# Mutations in an antibody Fv modelled against Haemonchus contortus V-type ATP synthase subunit D

Target, V-type ATP synthase subunit D (residues unprefixed): MSYKLTTPKRRLTYYSGKLETLITRYKAEGLETVMLPDEEKEISHNAARGKLQRLGERVGTIETTTTKIEEKLKDYAEAIDSLAEPSPKDVEDFERYSSRGEDAMSMAFDYTLQLQARIRAFDRRTQASQNILTRAEQNAPQMSP

Starting Fv (heavy chain H: and light chain L:, each numbered sequentially): VH: QVQLKESGPGLVAPSQSLSITCTVSGFSLTNSLVNWVRQPPGKGLEWLGMIIGEKTTVYNSALKSRLSISKDNSKSQVFLKMNSLHTDDTARYYCARNNSPRKVYWGQGTTLTVSS VL: DIQMTQSPASLSASVGETVTITCRASGNIKNKLAWYQQKQGKSPQLLVYYASNLADGVPSRFSGSGSGTQYSLKINSLQPEDFGSYYCQHLSFLPRTFGGGTKLEIK

Predicted starting complex, target first:
Amino acid sequence: MSYKLTTPKRRLTYYSGKLETLITRYKAEGLETVMLPDEEKEISHNAARGKLQRLGERVGTIETTTTKIEEKLKDYAEAIDSLAEPSPKDVEDFERYSSRGEDAMSMAFDYTLQLQARIRAFDRRTQASQNILTRAEQNAPQMSP
Amino acid sequence: QVQLKESGPGLVAPSQSLSITCTVSGFSLTNSLVNWVRQPPGKGLEWLGMIIGEKTTVYNSALKSRLSISKDNSKSQVFLKMNSLHTDDTARYYCARNNSPRKVYWGQGTTLTVSS
Amino acid sequence: DIQMTQSPASLSASVGETVTITCRASGNIKNKLAWYQQKQGKSPQLLVYYASNLADGVPSRFSGSGSGTQYSLKINSLQPEDFGSYYCQHLSFLPRTFGGGTKLEIK
């Protein structure tokens, strides 16, 4: 067994596990499932603004963790290339550890699509409100200084 | 979606050399292990070799002196090269990739005929 | 290198029958064995991994068993879509050799 692979395996495991845990925790919290109140616009905008910010923070954290997994996958491939000859265990481990990282990133991508769709739906409602306000301001009587 | 597709010359004369290209999509080739397998007409599967990382290769012992596997990550391509072709090398050639122990992706294969 | 001896080489059976295909390895492969199905003109498809675990989407009438050097694939209640060729492959050593194959014909 080559100890040159110990650190790449450990780091890839850490970030793969971190991403799995983040997704599990975020889904349990359920923020993306809360509907926007349609009839109380001031309360709706304030509460929705908070949720949008939290969804954006989730997307950012997922993307950072995914980037780390990609970096550690590359590090692992480079460590394999540094060996004179890989053992059967080295090949099996590379497949297993890399697949876990890729499965975690795939699961995170699916969840991010959900979050982005919800963010876009909120942005459309916000933009529609702002467009109405902007048109009213453009049509307002002009005041002379 | 993971896809692999082999392409090659189809027909080659004996004693010549061959290159078959496996073009991949839907996954990162940089971090992937890719296998090559062939199947002569009416016969079983024969594992040819694999490439791990950028340059680490393992080959079928009986064919090692004639095989070379390489890849170009920027083009998402893996190459199988074989020298000193024999008519016995006539086969369908596949590339394949394990995504996890539970799932293996195969190309549809490309036929090589070695004949005068 | 590990040699994989697969038997029988060919097999005829009727729809509804139960069949068993075997693989013997020349050394202990520690349950790291895959079974593949290949239908005429198609690429191989994974049926079983690590000797006994069904791949996703594989019907429960398929089962794998064995340990050490002796492994089996069992197909209960054969269906028309089950005919084709079957291959074992060990993953325990390099090179990762295949068995010789079993052609299953349905009568």

All structures and changes in binding are computed, with none measured experimentally.

Round 1. The starting Fv, the first template, receives H:Ser32 to Asn, L:Phe93 to Ser and L:Leu94 to Ile. The original residues graze Phe94, graze Pro88, and pack against Pro88 and Val91, respectively. The set is predicted to diminish binding sharply. No reliable pose emerges, leaving the cause unknown.

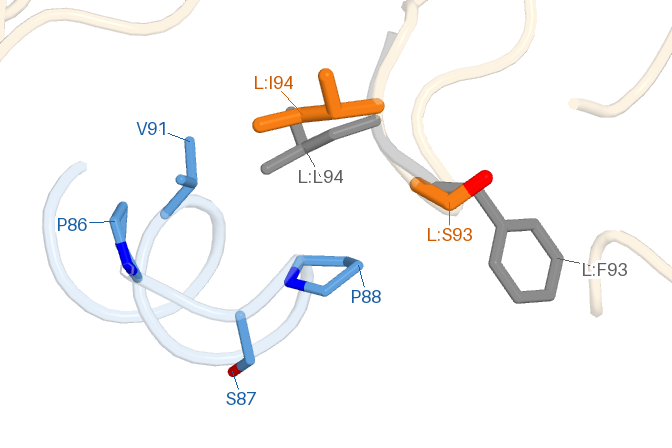
L:Leu94 to Ile and L:Phe93 to Ser, overlaid on the template pose near Pro88 and Val91, with old side chains gray, new ones orange and target residues blue. Only one of the repeated predictions is pictured each time, with dashes for its possible hydrogen bonds; some don't hold up in repeat predictions, and the text doesn't count them.

Round 2. H:Lys55 to Val replaces a residue that rests on Asp81 and hydrogen-bonds to it through the backbone, while L:Tyr50 to Phe alters a marginal contact with Glu92. Predicted binding is greatly diminished, and the pose is uncertain. Both mutations remove polar groups beside acidic residues, which may be costly.

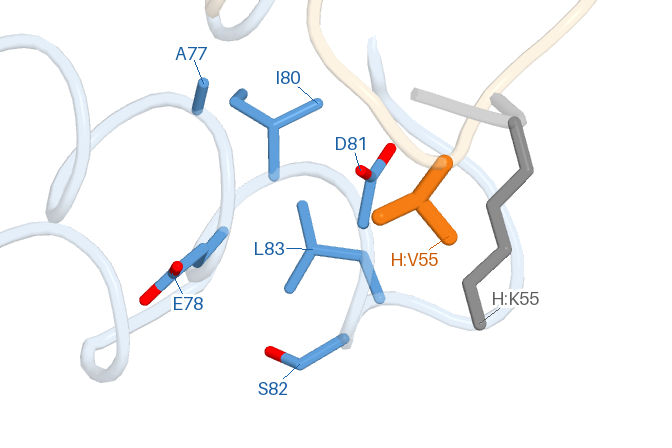
H:Lys55 to Val, overlaid on the template pose near Asp81.

Round 3. H:Gly53, just reaching Ala77 and Asp81, becomes Glu, and H:Asn99, with a backbone hydrogen bond to Ser99, becomes Asp. The pair is predicted to diminish binding severely. The Fv cannot be placed reliably, perhaps because it brings new carboxylates to an already acidic surface.

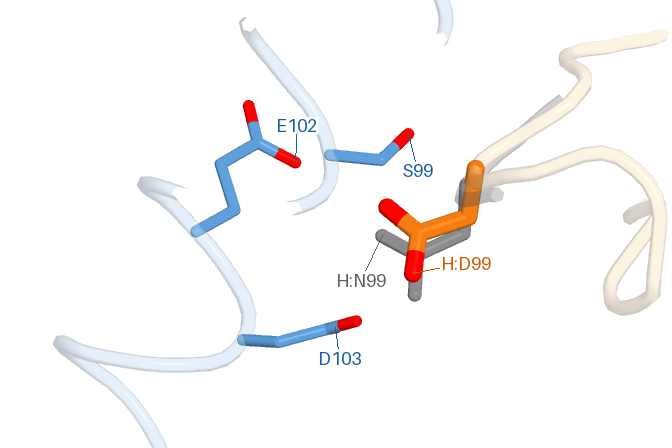
H:Asn99 to Asp, overlaid on the template pose near Ser99, Glu102 and Asp103.

Round 4. H:Ser32 to Thr and L:Ser92 to Pro replace serines that brush Phe94 and Pro88, respectively. The model predicts diminished binding. The Fv adopts another pose, with L:Pro92 against Ser99 and H:Thr32 lacking a stable contact. Proline may reshape the third light-chain loop.

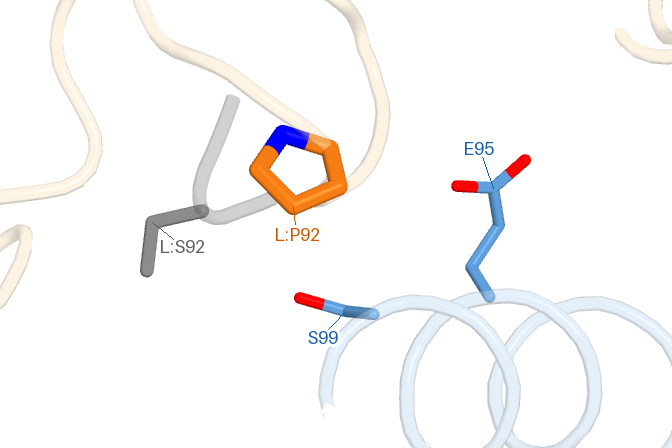
L:Ser92 to Pro near Glu95 and Ser99, with the template overlaid on the new pose.

Round 5. H:Ile52 to Tyr is paired with L:Leu94 to Tyr. The isoleucine sits against Ile80, Val91 and Phe94, and the leucine against Pro88 and Val91. Together they are predicted to diminish binding substantially, and no dependable pose results. A ring at H:52 may overfill this hydrophobic patch, although neither mutation is tested alone.

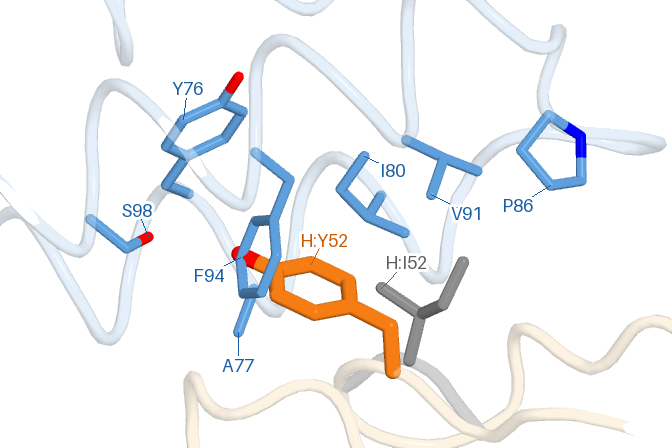
H:Ile52 to Tyr, overlaid on the template pose near Ile80, Val91 and Phe94.

Round 6. H:Arg97, salt-bridged to Glu102, becomes Tyr, and L:Ser92, at the edge of Pro88, becomes Arg. Binding is predicted to diminish sharply. With the pose unresolved, loss of the charge pair is only a plausible explanation.

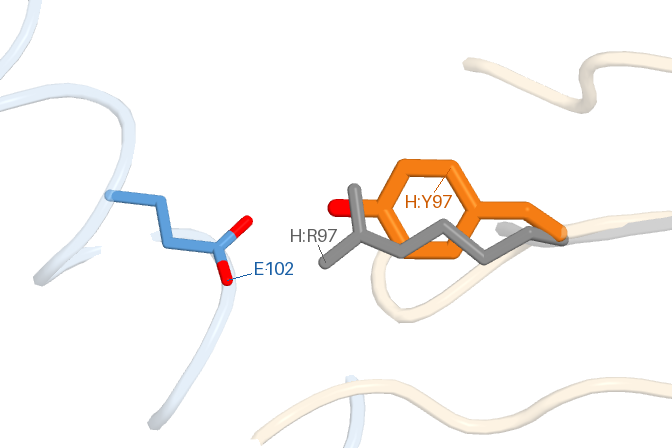
H:Arg97 to Tyr, overlaid on the template pose near Glu102.

Round 7. The mutations are H:Leu33 to Val, H:Ser100 to Ala and L:Leu94 to Trp. H:Leu33 lies against Phe94 and Glu95, H:Ser100 skims Ser99 and Asp103, and L:Leu94 covers Pro88 and Val91. The combination is predicted to boost binding and becomes the template. H:Val33 adds Val91 to its contacts, while H:Ala100 stays peripheral. L:Trp94 spans Ser87, Pro88 and Val91 and hydrogen-bonds to the Pro86 backbone. An indole, offering both a broad face and a hydrogen-bond donor, probably suits this target loop, though the credit is shared.

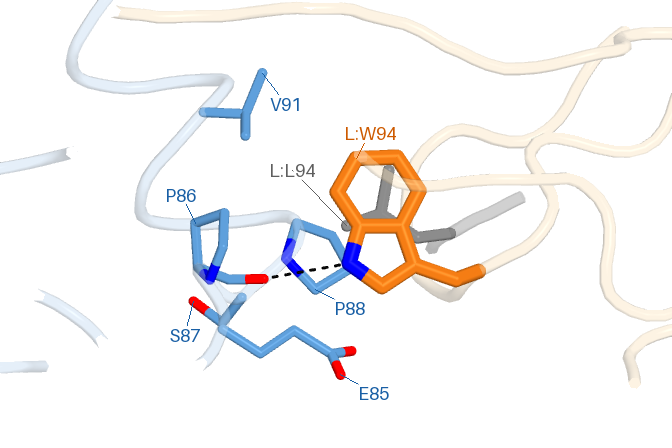
L:Leu94 to Trp beside Pro86, Ser87, Pro88 and Val91.

Round 8. H:Gly53 to Ser and L:Leu91 to Ile alter faint contacts, the first with Ala77 and Asp81 and the second with Pro88. These modest substitutions are predicted to diminish binding greatly, leaving no trustworthy pose. H:53 may lack room for a side chain or need glycine's backbone flexibility.

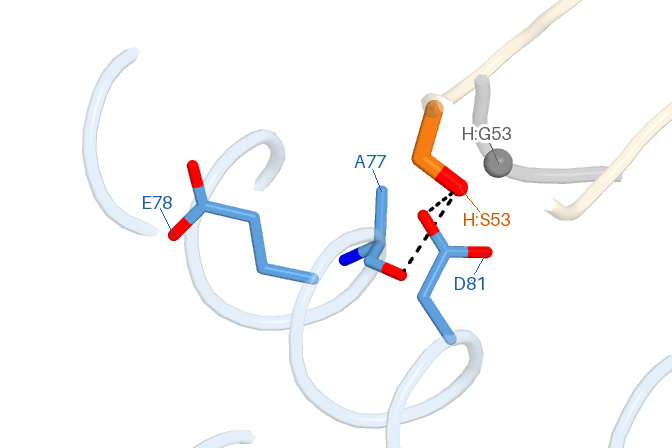
H:Gly53 to Ser beside Ala77, Glu78 and Asp81.

Round 9. H:Ile52 to Gly removes the side chain meeting Ile80, Val91 and Phe94. L:Tyr50, which in this template packs against Glu92 and hydrogen-bonds to it, becomes Phe. Computed binding diminishes steeply, with no convincing pose. A hydrophobic cavity and the missing hydroxyl could both contribute.

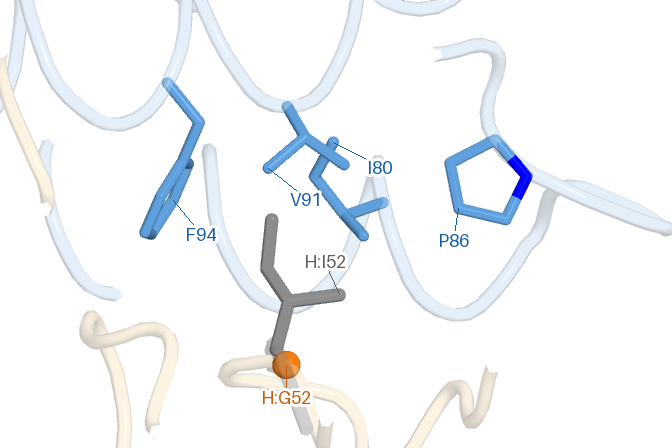
H:Ile52 to Gly, overlaid on the template pose near Ile80, Val91 and Phe94.

Round 10. L:Lys30, which has no persistent target contact, and L:Ser92, which grazes Pro88, both become Asp. Predicted binding is essentially unchanged, and the template stays. The aspartates are just as peripheral, which probably explains why their charge is tolerated.

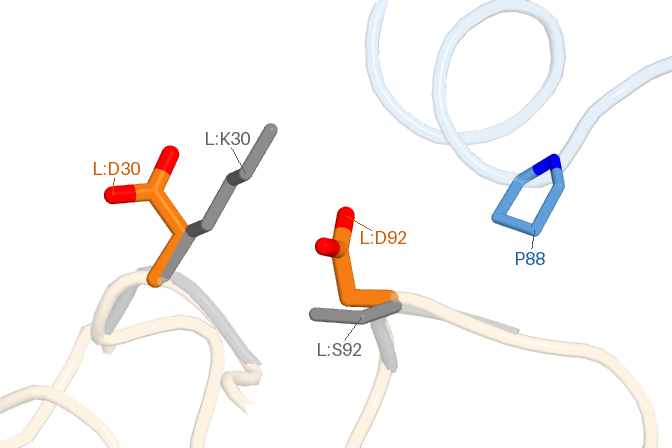
L:Ser92 to Asp and L:Lys30 to Asp, shown with Pro88.

Round 11. H:Thr56 to Ser accompanies L:Lys30 to Asp. The threonine touches Ile80 and Pro86 and hydrogen-bonds to Asp81 through backbone and side chain, whereas the lysine has no lasting contact. The pair is predicted to boost binding and is carried forward. H:Ser56 retains its bonds to Asp81 and contact with Pro86 but leaves Ile80, and L:Asp30 remains unengaged. Round 10 hints that the serine matters more, but the contacts do not explain the gain.

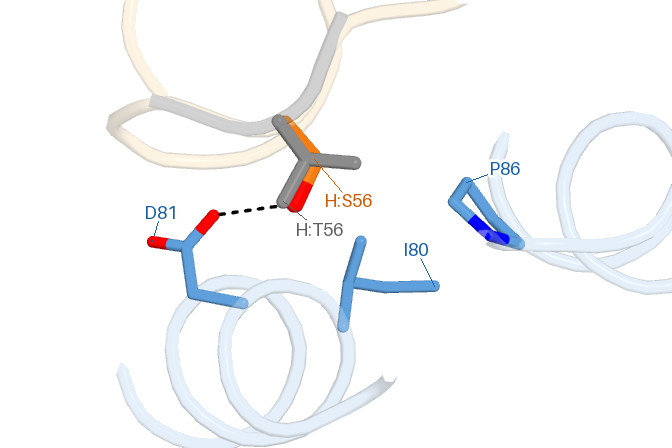
H:Thr56 to Ser beside Ile80, Asp81 and Pro86.

Round 12. H:Gly53 to Pro and H:Lys55 to Tyr change the loop that grazes Ala77 and grips Asp81, while L:Tyr50 to Thr replaces a hydrogen-bond partner of Glu92. The trio is predicted to diminish binding severely, and placement is unreliable. Proline could distort the loop, and threonine may be too short to reach Glu92.

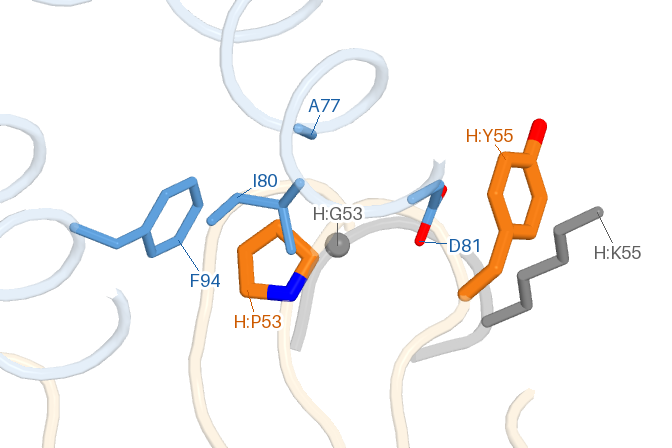
H:Gly53 to Pro and H:Lys55 to Tyr, overlaid on the template pose near Ala77 and Asp81.

Round 13. H:Gly53, close to Ala77 and Asp81, becomes Ile, and H:Lys55, backbone-bonded to Asp81, becomes Arg. The prediction is for greatly diminished binding, without a credible pose. Because arginine preserves the charge, suspicion again falls on the loss of glycine.

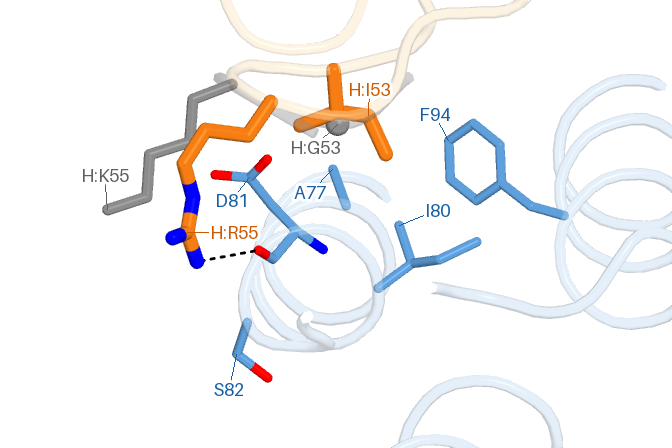
H:Gly53 to Ile and H:Lys55 to Arg beside Ala77, Ile80 and Asp81.

Round 14. L:Phe93 and L:Trp94 both become Ile. The former brushes Pro88, and the latter bonds to the Pro86 backbone and covers Ser87, Pro88 and Val91. The change is predicted to diminish binding markedly. L:Ile93 has no stable contact, and L:Ile94 hardly reaches Pro88. H:Ser56 and H:Asn99 gain hydrogen bonds to Ile80 and Ser99, but H:Val33 loses Val91 and L:Tyr50 loses Glu92, suggesting that the indole helps seat the whole Fv.

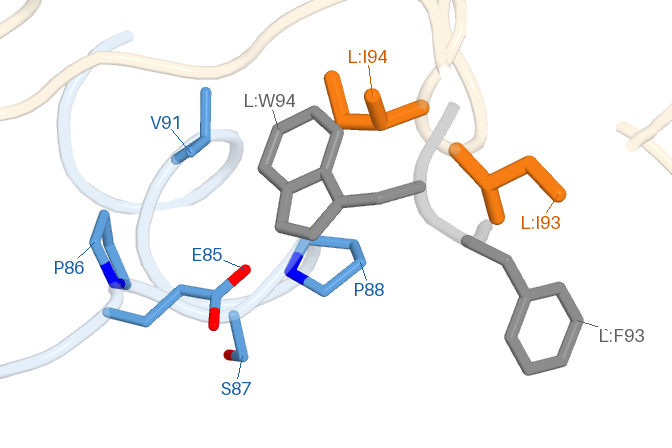
L:Trp94 to Ile and L:Phe93 to Ile beside Pro86, Pro88 and Val91.

Round 15. H:Asn31, which touches Leu73 and hydrogen-bonds to Glu102, becomes Ser. H:Glu54, backbone-bonded to Asp81, becomes Tyr. These mutations are predicted to boost binding and enter the template. H:Ser31 keeps those contacts and also packs against Glu102. H:Tyr54 keeps the backbone bond and lies over Ala77 and Glu78. H:Thr30 gains Lys74, although H:Ser56 loses Pro86 and its side-chain bond to Asp81. Broader helix coverage and removal of a carboxylate near acidic residues may both help.

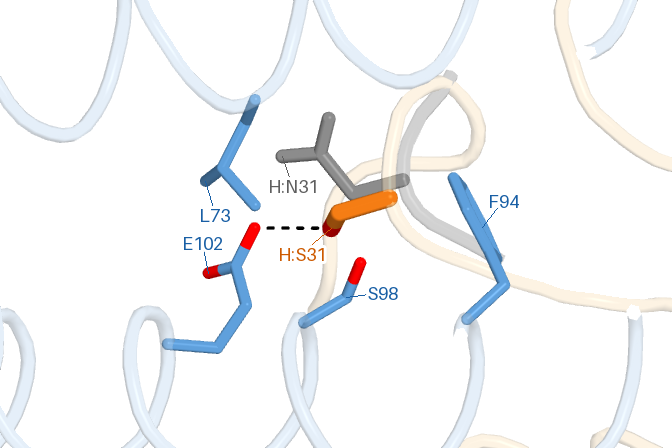
H:Asn31 to Ser beside Leu73 and Glu102.

Round 16. H:Ile52 to Val trims the residue contacting Ile80, Val91 and Phe94, while L:Leu91 to Met and L:Ser92 to Gly alter slight contacts with Pro88. Binding is predicted to stay about the same, so the template is retained. H:Val52 loses Val91 but holds Ile80 and Phe94, apparently enough, and both light-chain positions remain marginal.

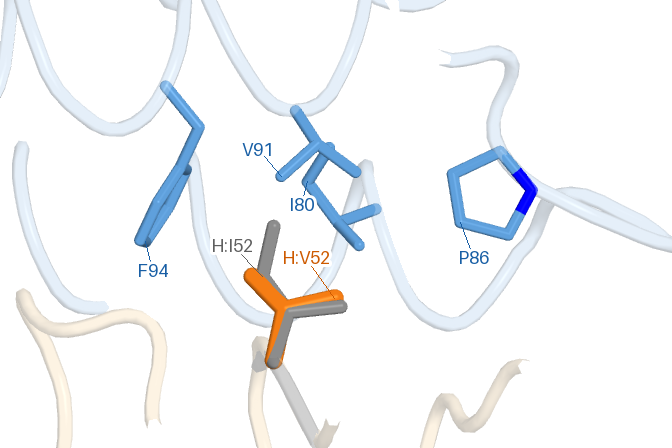
H:Ile52 to Val beside Ile80, Val91 and Phe94.

Round 17. L:Lys32, salt-bridged to Glu92, becomes Glu, and L:Trp94, which engages Pro86, Ser87, Pro88 and Val91, becomes Pro. The variant is predicted to diminish binding sharply. L:Glu32 puts a like charge beside Glu92, and L:Pro94 makes no sustained contact. H:Ser56 regains its side-chain bond to Asp81 and L:Phe93 settles on Pro88, but heavy-chain packing against Pro86, Val91 and Glu95 is reduced. Repulsion and the missing indole probably both contribute.

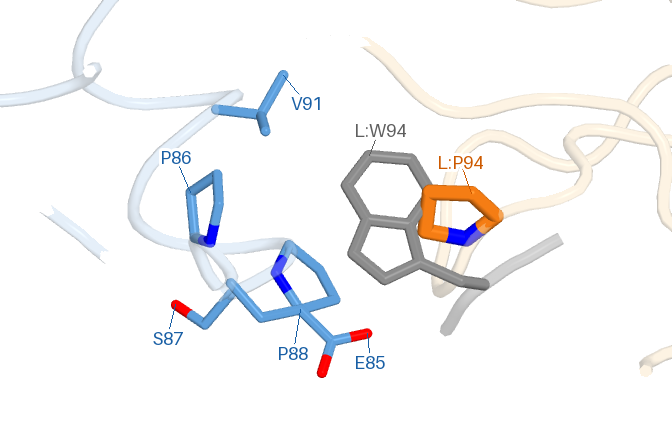
L:Trp94 to Pro beside Pro86, Ser87, Pro88 and Val91.

The best design combines the mutations of rounds 7, 11 and 15. It has a confidently modelled interface and is predicted to bind far better than the starting Fv.

Final Fv: VH: QVQLKESGPGLVAPSQSLSITCTVSGFSLTSSVVNWVRQPPGKGLEWLGMIIGYKSTVYNSALKSRLSISKDNSKSQVFLKMNSLHTDDTARYYCARNNAPRKVYWGQGTTLTVSS VL: DIQMTQSPASLSASVGETVTITCRASGNIDNKLAWYQQKQGKSPQLLVYYASNLADGVPSRFSGSGSGTQYSLKINSLQPEDFGSYYCQHLSFWPRTFGGGTKLEIK

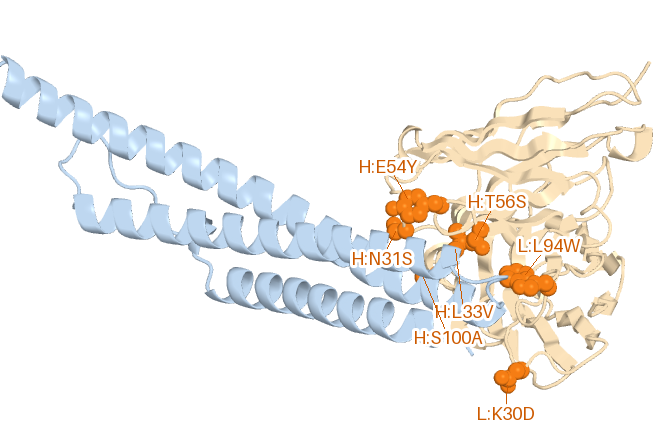
The final complex, with the target pale blue, the Fv pale orange and side chains differing from the start as orange spheres.

The predictions favor a hydrophobic center with polar or basic partners for the surrounding acids, although every inference rests on combined mutations. H:Val33, H:Met50 and a branched aliphatic residue at H:52 cover the patch formed by Ile80, Val91 and Phe94, while L:Trp94 holds the Pro86 to Pro88 loop. Asp81 takes backbone hydrogen bonds from H:54 to H:56, with H:Tyr54 lying along the helix. Glu92 pairs with L:Lys32 and the L:Tyr50 hydroxyl, Glu95 with L:Arg96, and Glu102 with the small, polar H:Ser31.

The predictions disfavor variants that replace H:Gly53, H:Lys55 or H:Arg97, put Tyr or Gly at H:52, lose the L:Trp94 indole or L:Tyr50 hydroxyl, or point carboxylates at the target's acidic residues. L:30 and L:92 appear more tolerant, though variants with Pro or Arg at L:92 are also disfavored.